A leucine on one helix of the target sits at the heart of this site, where the helix runs beside the strand that begins the chain. The target is a bacterial sensory transduction regulator family protein from Actinomycetes, and the binder is a nanobody, numbered sequentially along its chain. All structures and effects described here come from computation rather than experiment.

Target: MRVEAFVCRKPDENHEGVYRFLLNRNRRLYGVAYTLDNVGDIYLVGRMSLASVDAEEIDRVLGQVLEAVDSDFNTLLELGFRSSIQKSGNGGCRAVNR

Starting nanobody: EVQLVESGGGLVQAGGSLRLSCAASGSSGIPELMGWYRQAPGKQRVVVASIQVNGSPNYSNSVKGRFTISRDNAKNTVYLQMNSLKPEDTAVYYCWLISNSTPLYWGQGTQVTVSS

Structure prediction before any mutation:
Amino acid sequence: MRVEAFVCRKPDENHEGVYRFLLNRNRRLYGVAYTLDNVGDIYLVGRMSLASVDAEEIDRVLGQVLEAVDSDFNTLLELGFRSSIQKSGNGGCRAVNR
Amino acid sequence: EVQLVESGGGLVQAGGSLRLSCAASGSSGIPELMGWYRQAPGKQRVVVASIQVNGSPNYSNSVKGRFTISRDNAKNTVYLQMNSLKPEDTAVYYCWLISNSTPLYWGQGTQVTVSS
């Protein structure tokens, strides 16, 4: 079973800086990774086996996704949406459920 | 897009009971997995319970025997019956769903406060 969480739309700028950050964050995730979809939007993706799923496996996947979104959101805004933040104050990046 | 709305939270004395509900609205079919997590002030999020589409539940050790998770697939609604509540159960409770056909969604949370 694949778990996908939307993090942020395609960055406006500094794509090299954003993608370097995401790749570095992936080194500290276990069975979950930052990815891009076919239009460049940023997701966190993980997998679970429904046949053996328990609270520990759900915590591993959901806990990492939720912690990463909370921890990394402002960094993503600063790296990839700097110009939009200066104009609008929001940057055009919306965290799901925030 | 899917929206999750929790209800049933509140203030209760230790030993009391609450029943949380979470209704999923929007497109998508029946999620493969639904459940709850909670977060107390200054603590990490922890999963409380989950339930598969076939009704198979799973619980964290801290709530086994006290909490019961159930789901109504016709309404895409998940429930958490919380009995024998303790002050340690005080937290914001969030529902979530996981599906192969949609992104992960979670609700806005409902506060549960257990006083001694």

That leucine, Leu62, meets Trp96, Ile98 and Leu104 of the nanobody's CDR3, which also reaches the target's first strand. Framework residues lie along the helix, while CDR1 and CDR2 approach the loop before it. Each variant is built on the template, the best design so far, and compared with it.

## Variant 1

N58H/S99L/N100V greatly reduces predicted binding. In the template, CDR2 Asn58 hydrogen-bonds to the backbone of target Ala55, CDR3 Asn100 does so to target Arg2, and Ser99 only grazes the strand. Valine has no side-chain group for hydrogen bonding, which may matter, but the variant yields no reliable complex to inspect.

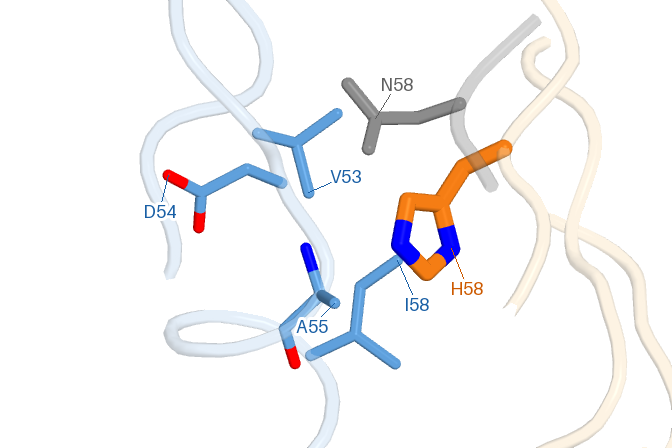
N58H beside target Asp54, Ala55 and Ile58, with the old side chain gray, the new one orange and target residues blue. Each close-up shows one of several predicted models, with close polar atoms joined by dashes; the text counts only contacts that most of the models share.

## Variant 2

S50N/N58S/N100H scores below the template. In CDR2, Asn50 presses more closely against target Ile58, and Ser58 keeps its predecessor's contacts. His100 still touches target Met1 but loses the hydrogen bond to Arg2, and bonds to target Leu50 and Asp59 disappear too. These losses plausibly outweigh the added packing.

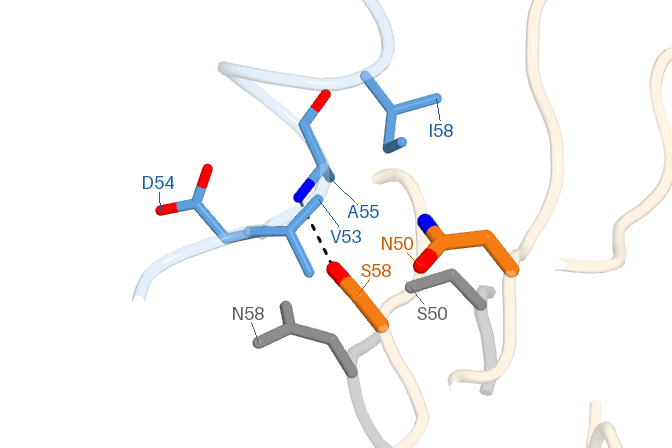
N58S and S50N near target Val53, Asp54, Ala55 and Ile58.

## Variant 3

With Q52E/S99D/L104R, predicted binding falls sharply, and the binder cannot be placed with confidence. Its Leu104 normally nestles among target Val3, Ala5 and Leu62, probably a poor home for charged arginine. Glutamate may also be unable to replace the hydrogen bond from binder Gln52 to the target's Leu50 backbone.

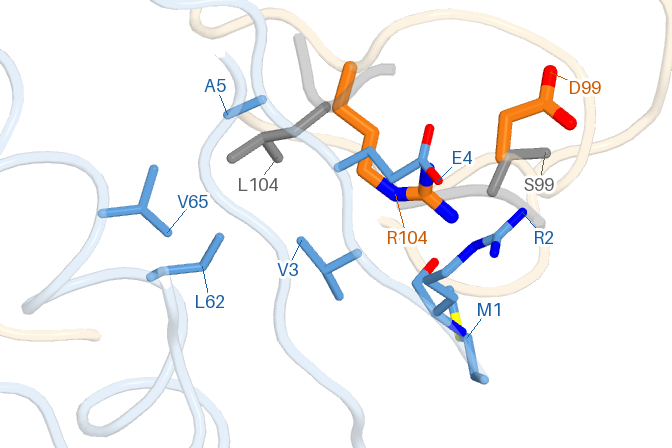
L104R and S99D laid onto the earlier pose, with target Met1 to Ala5, Leu62 and Val65.

## Variant 4

N58Y leaves predicted binding essentially unchanged. The tyrosine keeps the contact with target Asp54 and the hydrogen bond to Ala55, and now also leans on Ala55. However, binder Val47 loses target Asp59, and Leu33 shifts from target Ile58 to Val53. Gains and losses seem to cancel, and the template stays.

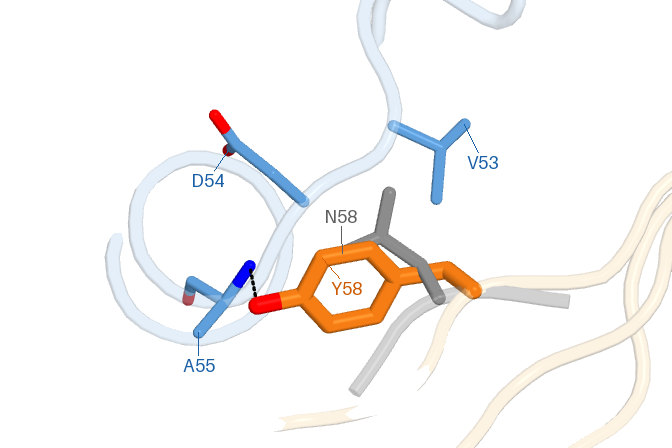
N58Y beside target Val53, Asp54 and Ala55.

## Variant 5

E32P/S50D/Q52M scores far below the template and gives no dependable pose. Proline could distort CDR1, where Glu32 rests against target Met1 and Leu50. Methionine cannot reproduce Gln52's polar bond, and aspartate brings charge close to the target's nonpolar Ile58. Any of these could contribute.

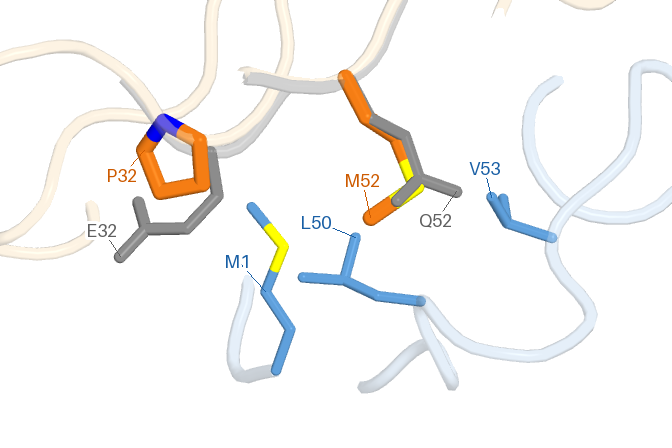
Q52M and E32P laid onto the earlier pose, with target Met1, Leu50 and Val53.

## Variant 6

E32Y alone reduces predicted binding greatly. Target Met1 and Leu50, which the glutamate touches, might seem good partners for an aromatic ring, yet no credible complex emerges. The ring may be too bulky here, although the contacts do not settle the cause.

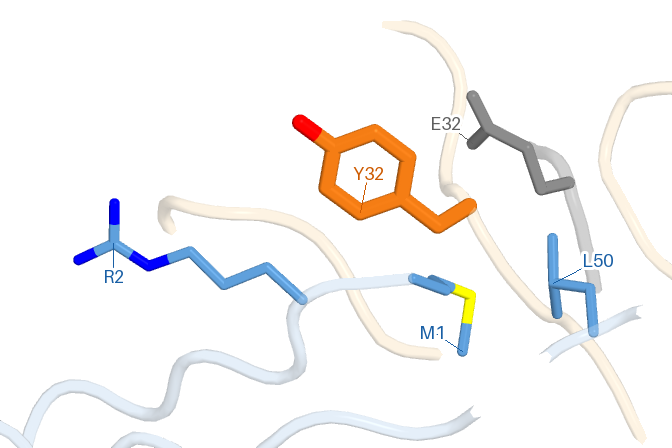
E32Y near target Met1, Arg2 and Leu50.

## Variant 7

Predicted binding is reduced by W96M, and the pose becomes uncertain. The binder's Trp96 lies across target Ile58 and Leu62, on successive helical turns. Methionine is also hydrophobic, so the result suggests that the broad, rigid ring matters.

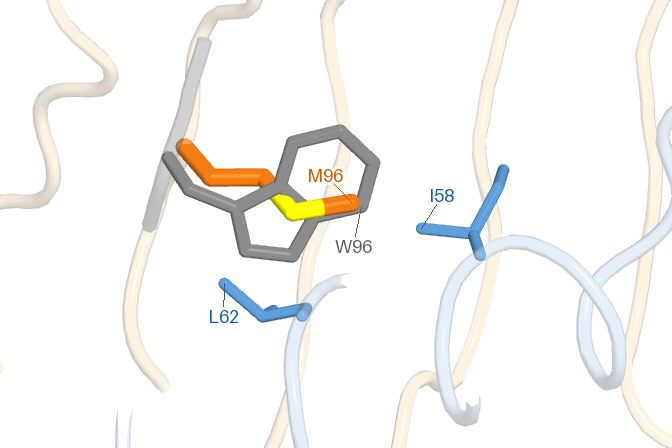
W96M beside target Ile58 and Leu62.

## Variant 8

P103M greatly improves predicted binding. CDR3 Pro103 only brushes target Glu4, whereas methionine reaches Glu4, Ala5 and Tyr43. Binder Thr102 gains hydrogen bonds to Glu4, including one between backbones, and Leu104 adds target Val65. The longer side chain likely covers more of the strands, while removing proline may let CDR3 pair better with the strand edge. This becomes the template.

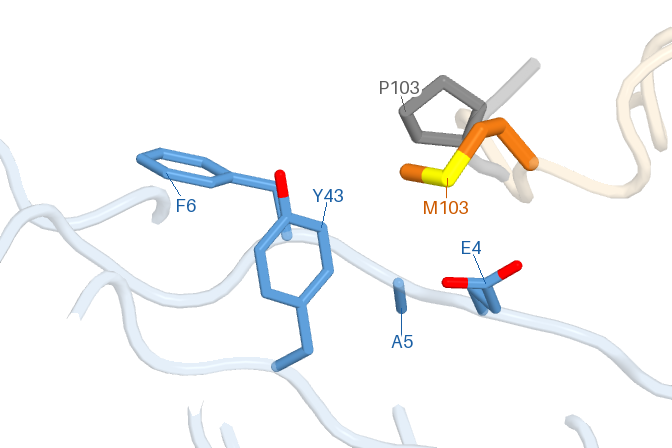
P103M with target Glu4, Ala5, Phe6 and Tyr43.

## Variant 9

Q52K/V53I/N58I scores above the template. In CDR2, Lys52 preserves the hydrogen bond to the target's Leu50 backbone, and Ile53, like the valine before it, makes no steady contact. Binder Asn58 touched only target Asp54 in the template, but isoleucine spans Val53, Asp54 and Ala55. That wider nonpolar contact may help, though no substitution is isolated. All three are carried forward.

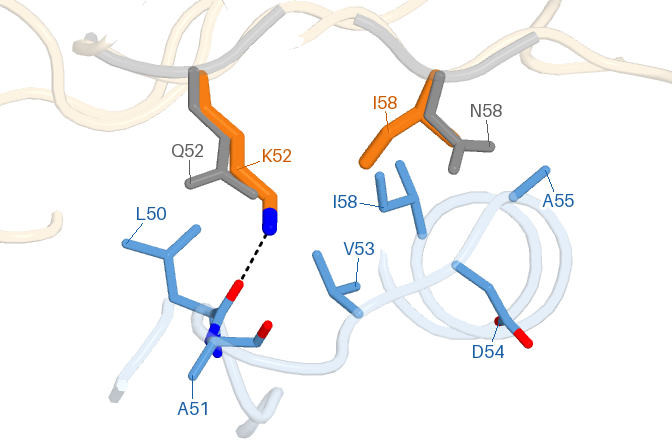
N58I and Q52K with target Leu50, Ala51, Val53 to Ala55 and Ile58.

## Variant 10

For S50Q/I58L/M103I, predicted binding is much reduced. Binder Gln50 merely skims the target, Leu58 gives up target Val53, and Lys52 loses its hydrogen bond. Ile103 only grazes target Glu4, abandoning Ala5 and Tyr43. Shape therefore seems to count even among hydrophobic side chains.

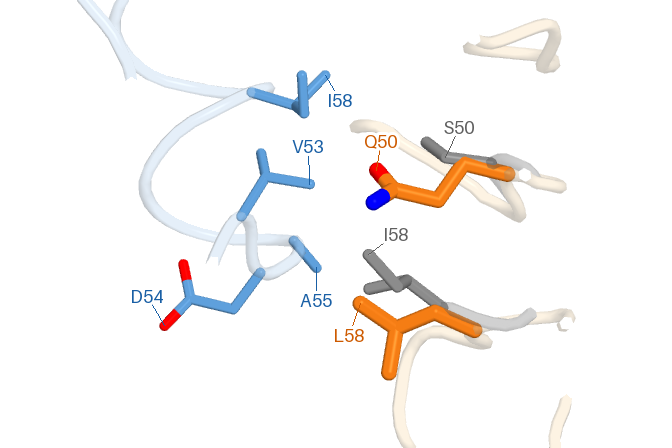
I58L and S50Q near target Val53, Asp54, Ala55 and Ile58.

## Variant 11

L33F scores about level with the template. This CDR1 position trades target Ile58 for Met1, Met48, Leu50 and Val53. The ring appears to exchange one hydrophobic contact surface for another without net benefit, and leucine is retained.

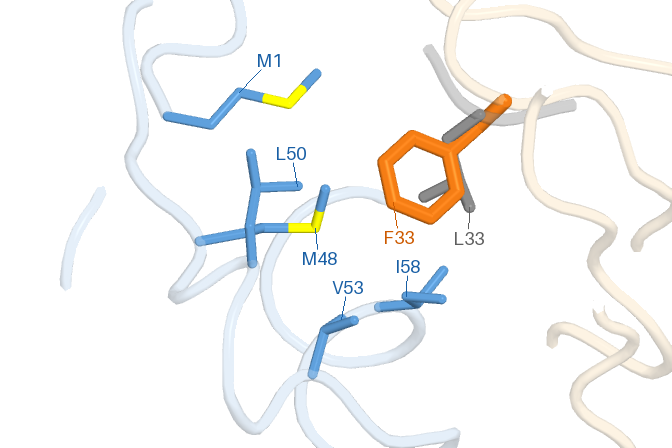
L33F among target Met1, Met48, Leu50, Val53 and Ile58.

## Variant 12

E32I/S50I/L104P lowers predicted binding substantially. Binder Ile32 adds target Leu50, and Ile50 rests against target Asp54 and Ile58. Pro104, however, loses target Leu62 and Val65 along with the backbone hydrogen bond to Glu4. Proline has no amide hydrogen to donate, making it a likely contributor, although the binder also loses its bond to target Asp59.

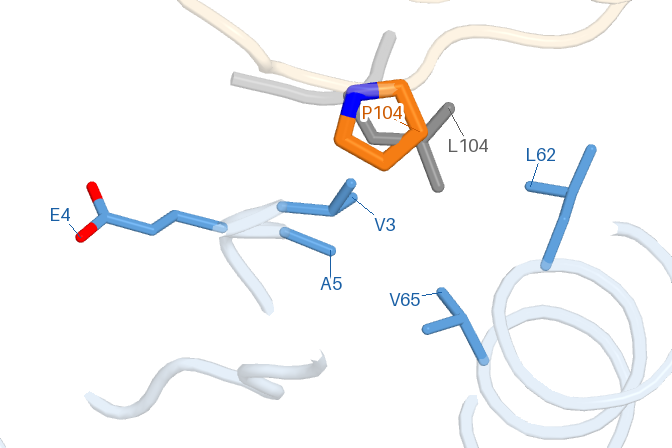
L104P with target Val3, Glu4, Ala5, Leu62 and Val65.

## Variant 13

L33Q/I98T/L104F lands far below the template, with no trustworthy pose. Glutamine and threonine bring polar groups to positions that faced target Ile58 and the Met1–Val3 surface, respectively. Phenylalanine may also crowd the space that binder Leu104 fills between strand and helix.

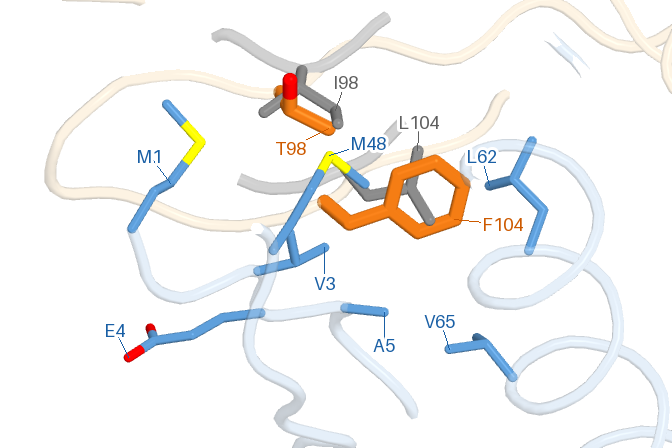
L104F and I98T with target Met1, Val3 to Ala5, Met48, Leu62 and Val65.

## Variant 14

A large reduction in predicted binding follows L33R/Y59V/I98H, and the binder's placement is unresolved. CDR2 Tyr59 had only a glancing contact with target Ala55. The likelier trouble is arginine and histidine replacing Leu33 and Ile98, whose target partners are nonpolar.

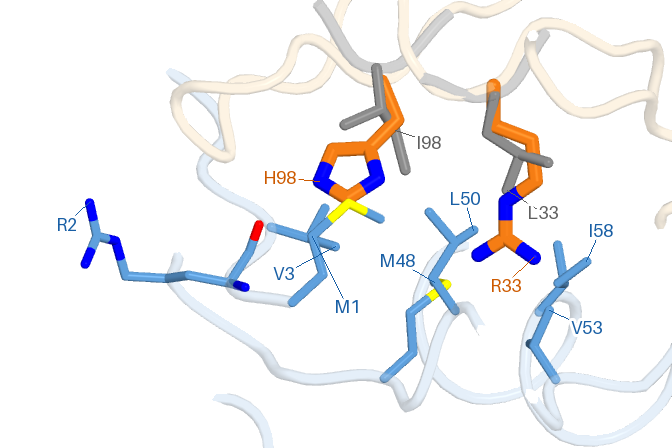
I98H and L33R laid onto the earlier pose, with target Met1 to Val3, Met48, Leu50, Val53 and Ile58.

## Variant 15

S50R/I98V/L104I also scores far below the template, again without a convincing complex. Valine shortens the reach toward target Met1 and Val3, and isoleucine moves the branch point of the side chain facing Leu62. These conservative substitutions cannot be judged separately from the bulky, charged arginine near target Ile58.

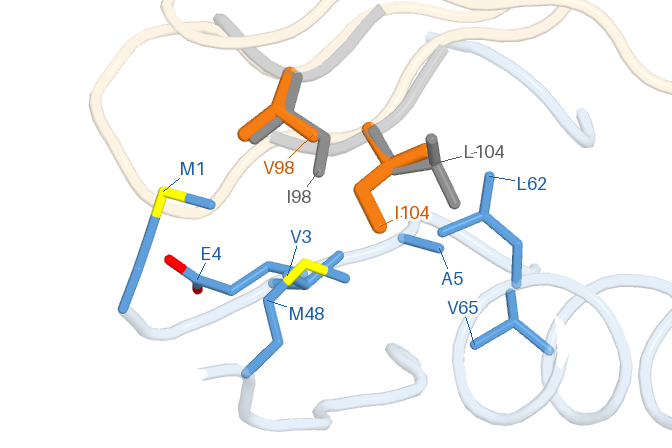
L104I and I98V with target Met1, Val3 to Ala5, Met48, Leu62 and Val65.

## Variant 16

L33V reduces predicted binding. The shorter side chain leaves target Ile58 and only brushes Leu50, while binder Glu32 and Ile98 both lose target Met1. Since phenylalanine is tolerated here, valine is probably too small to bridge the gap.

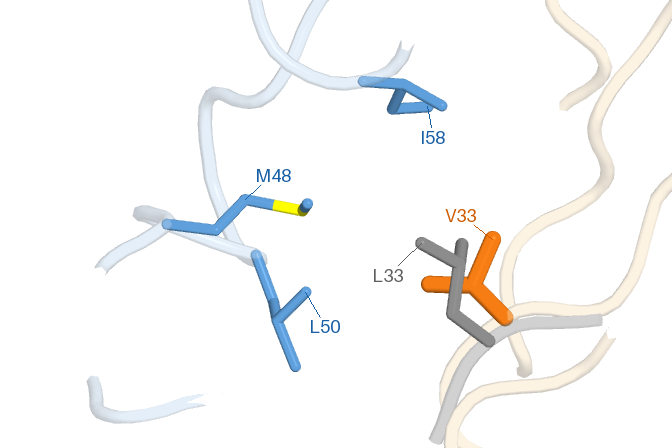
L33V near target Met48, Leu50 and Ile58.

## What this target wants

The best design carries Q52K/V53I/N58I/P103M. It scores far above the start and has a confidently predicted interface.

Final nanobody: EVQLVESGGGLVQAGGSLRLSCAASGSSGIPELMGWYRQAPGKQRVVVASIKINGSPIYSNSVKGRFTISRDNAKNTVYLQMNSLKPEDTAVYYCWLISNSTMLYWGQGTQVTVSS

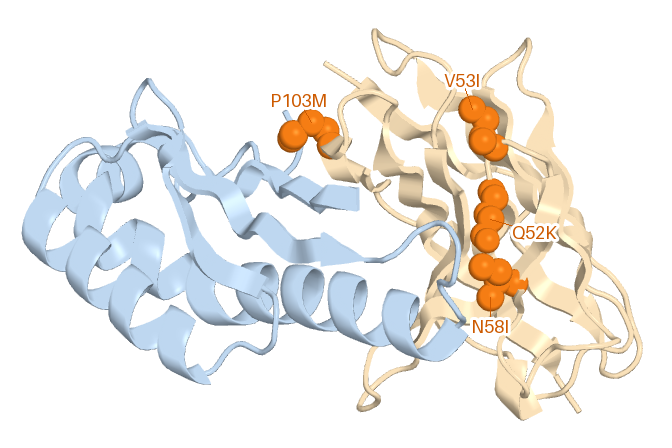
The final complex, with the target pale blue, the binder pale orange and side chains that differ from the start as orange spheres.

The predictions favor a hydrophobic CDR3 fitted between the target's helix and first strand. Binder Trp96 covers target Ile58 and Leu62, Ile98 meets Met1 and Val3, and Leu104 joins strand to helix. Methionine at binder position 103, the clearest single gain, reaches target Tyr43, while Thr102 and Leu104 pair with the backbone of target Glu4.

Around this core, the models favor leucine or phenylalanine at binder position 33 and keeping Glu32. A hydrogen-bond donor at 52 and isoleucine at 58 appear to suit the target's Leu50–Ala55 stretch. The framework contacts, never substituted, include Val47 and Tyr37 along the helix, Trp106 on target Leu66, and Arg45 in a salt bridge with target Asp70.

The predictions argue against tyrosine at binder position 32, valine at 33 and methionine at 96. Polar residues at 33 or 98, and proline or arginine at 104, also look unfavorable, though they appear only alongside other substitutions.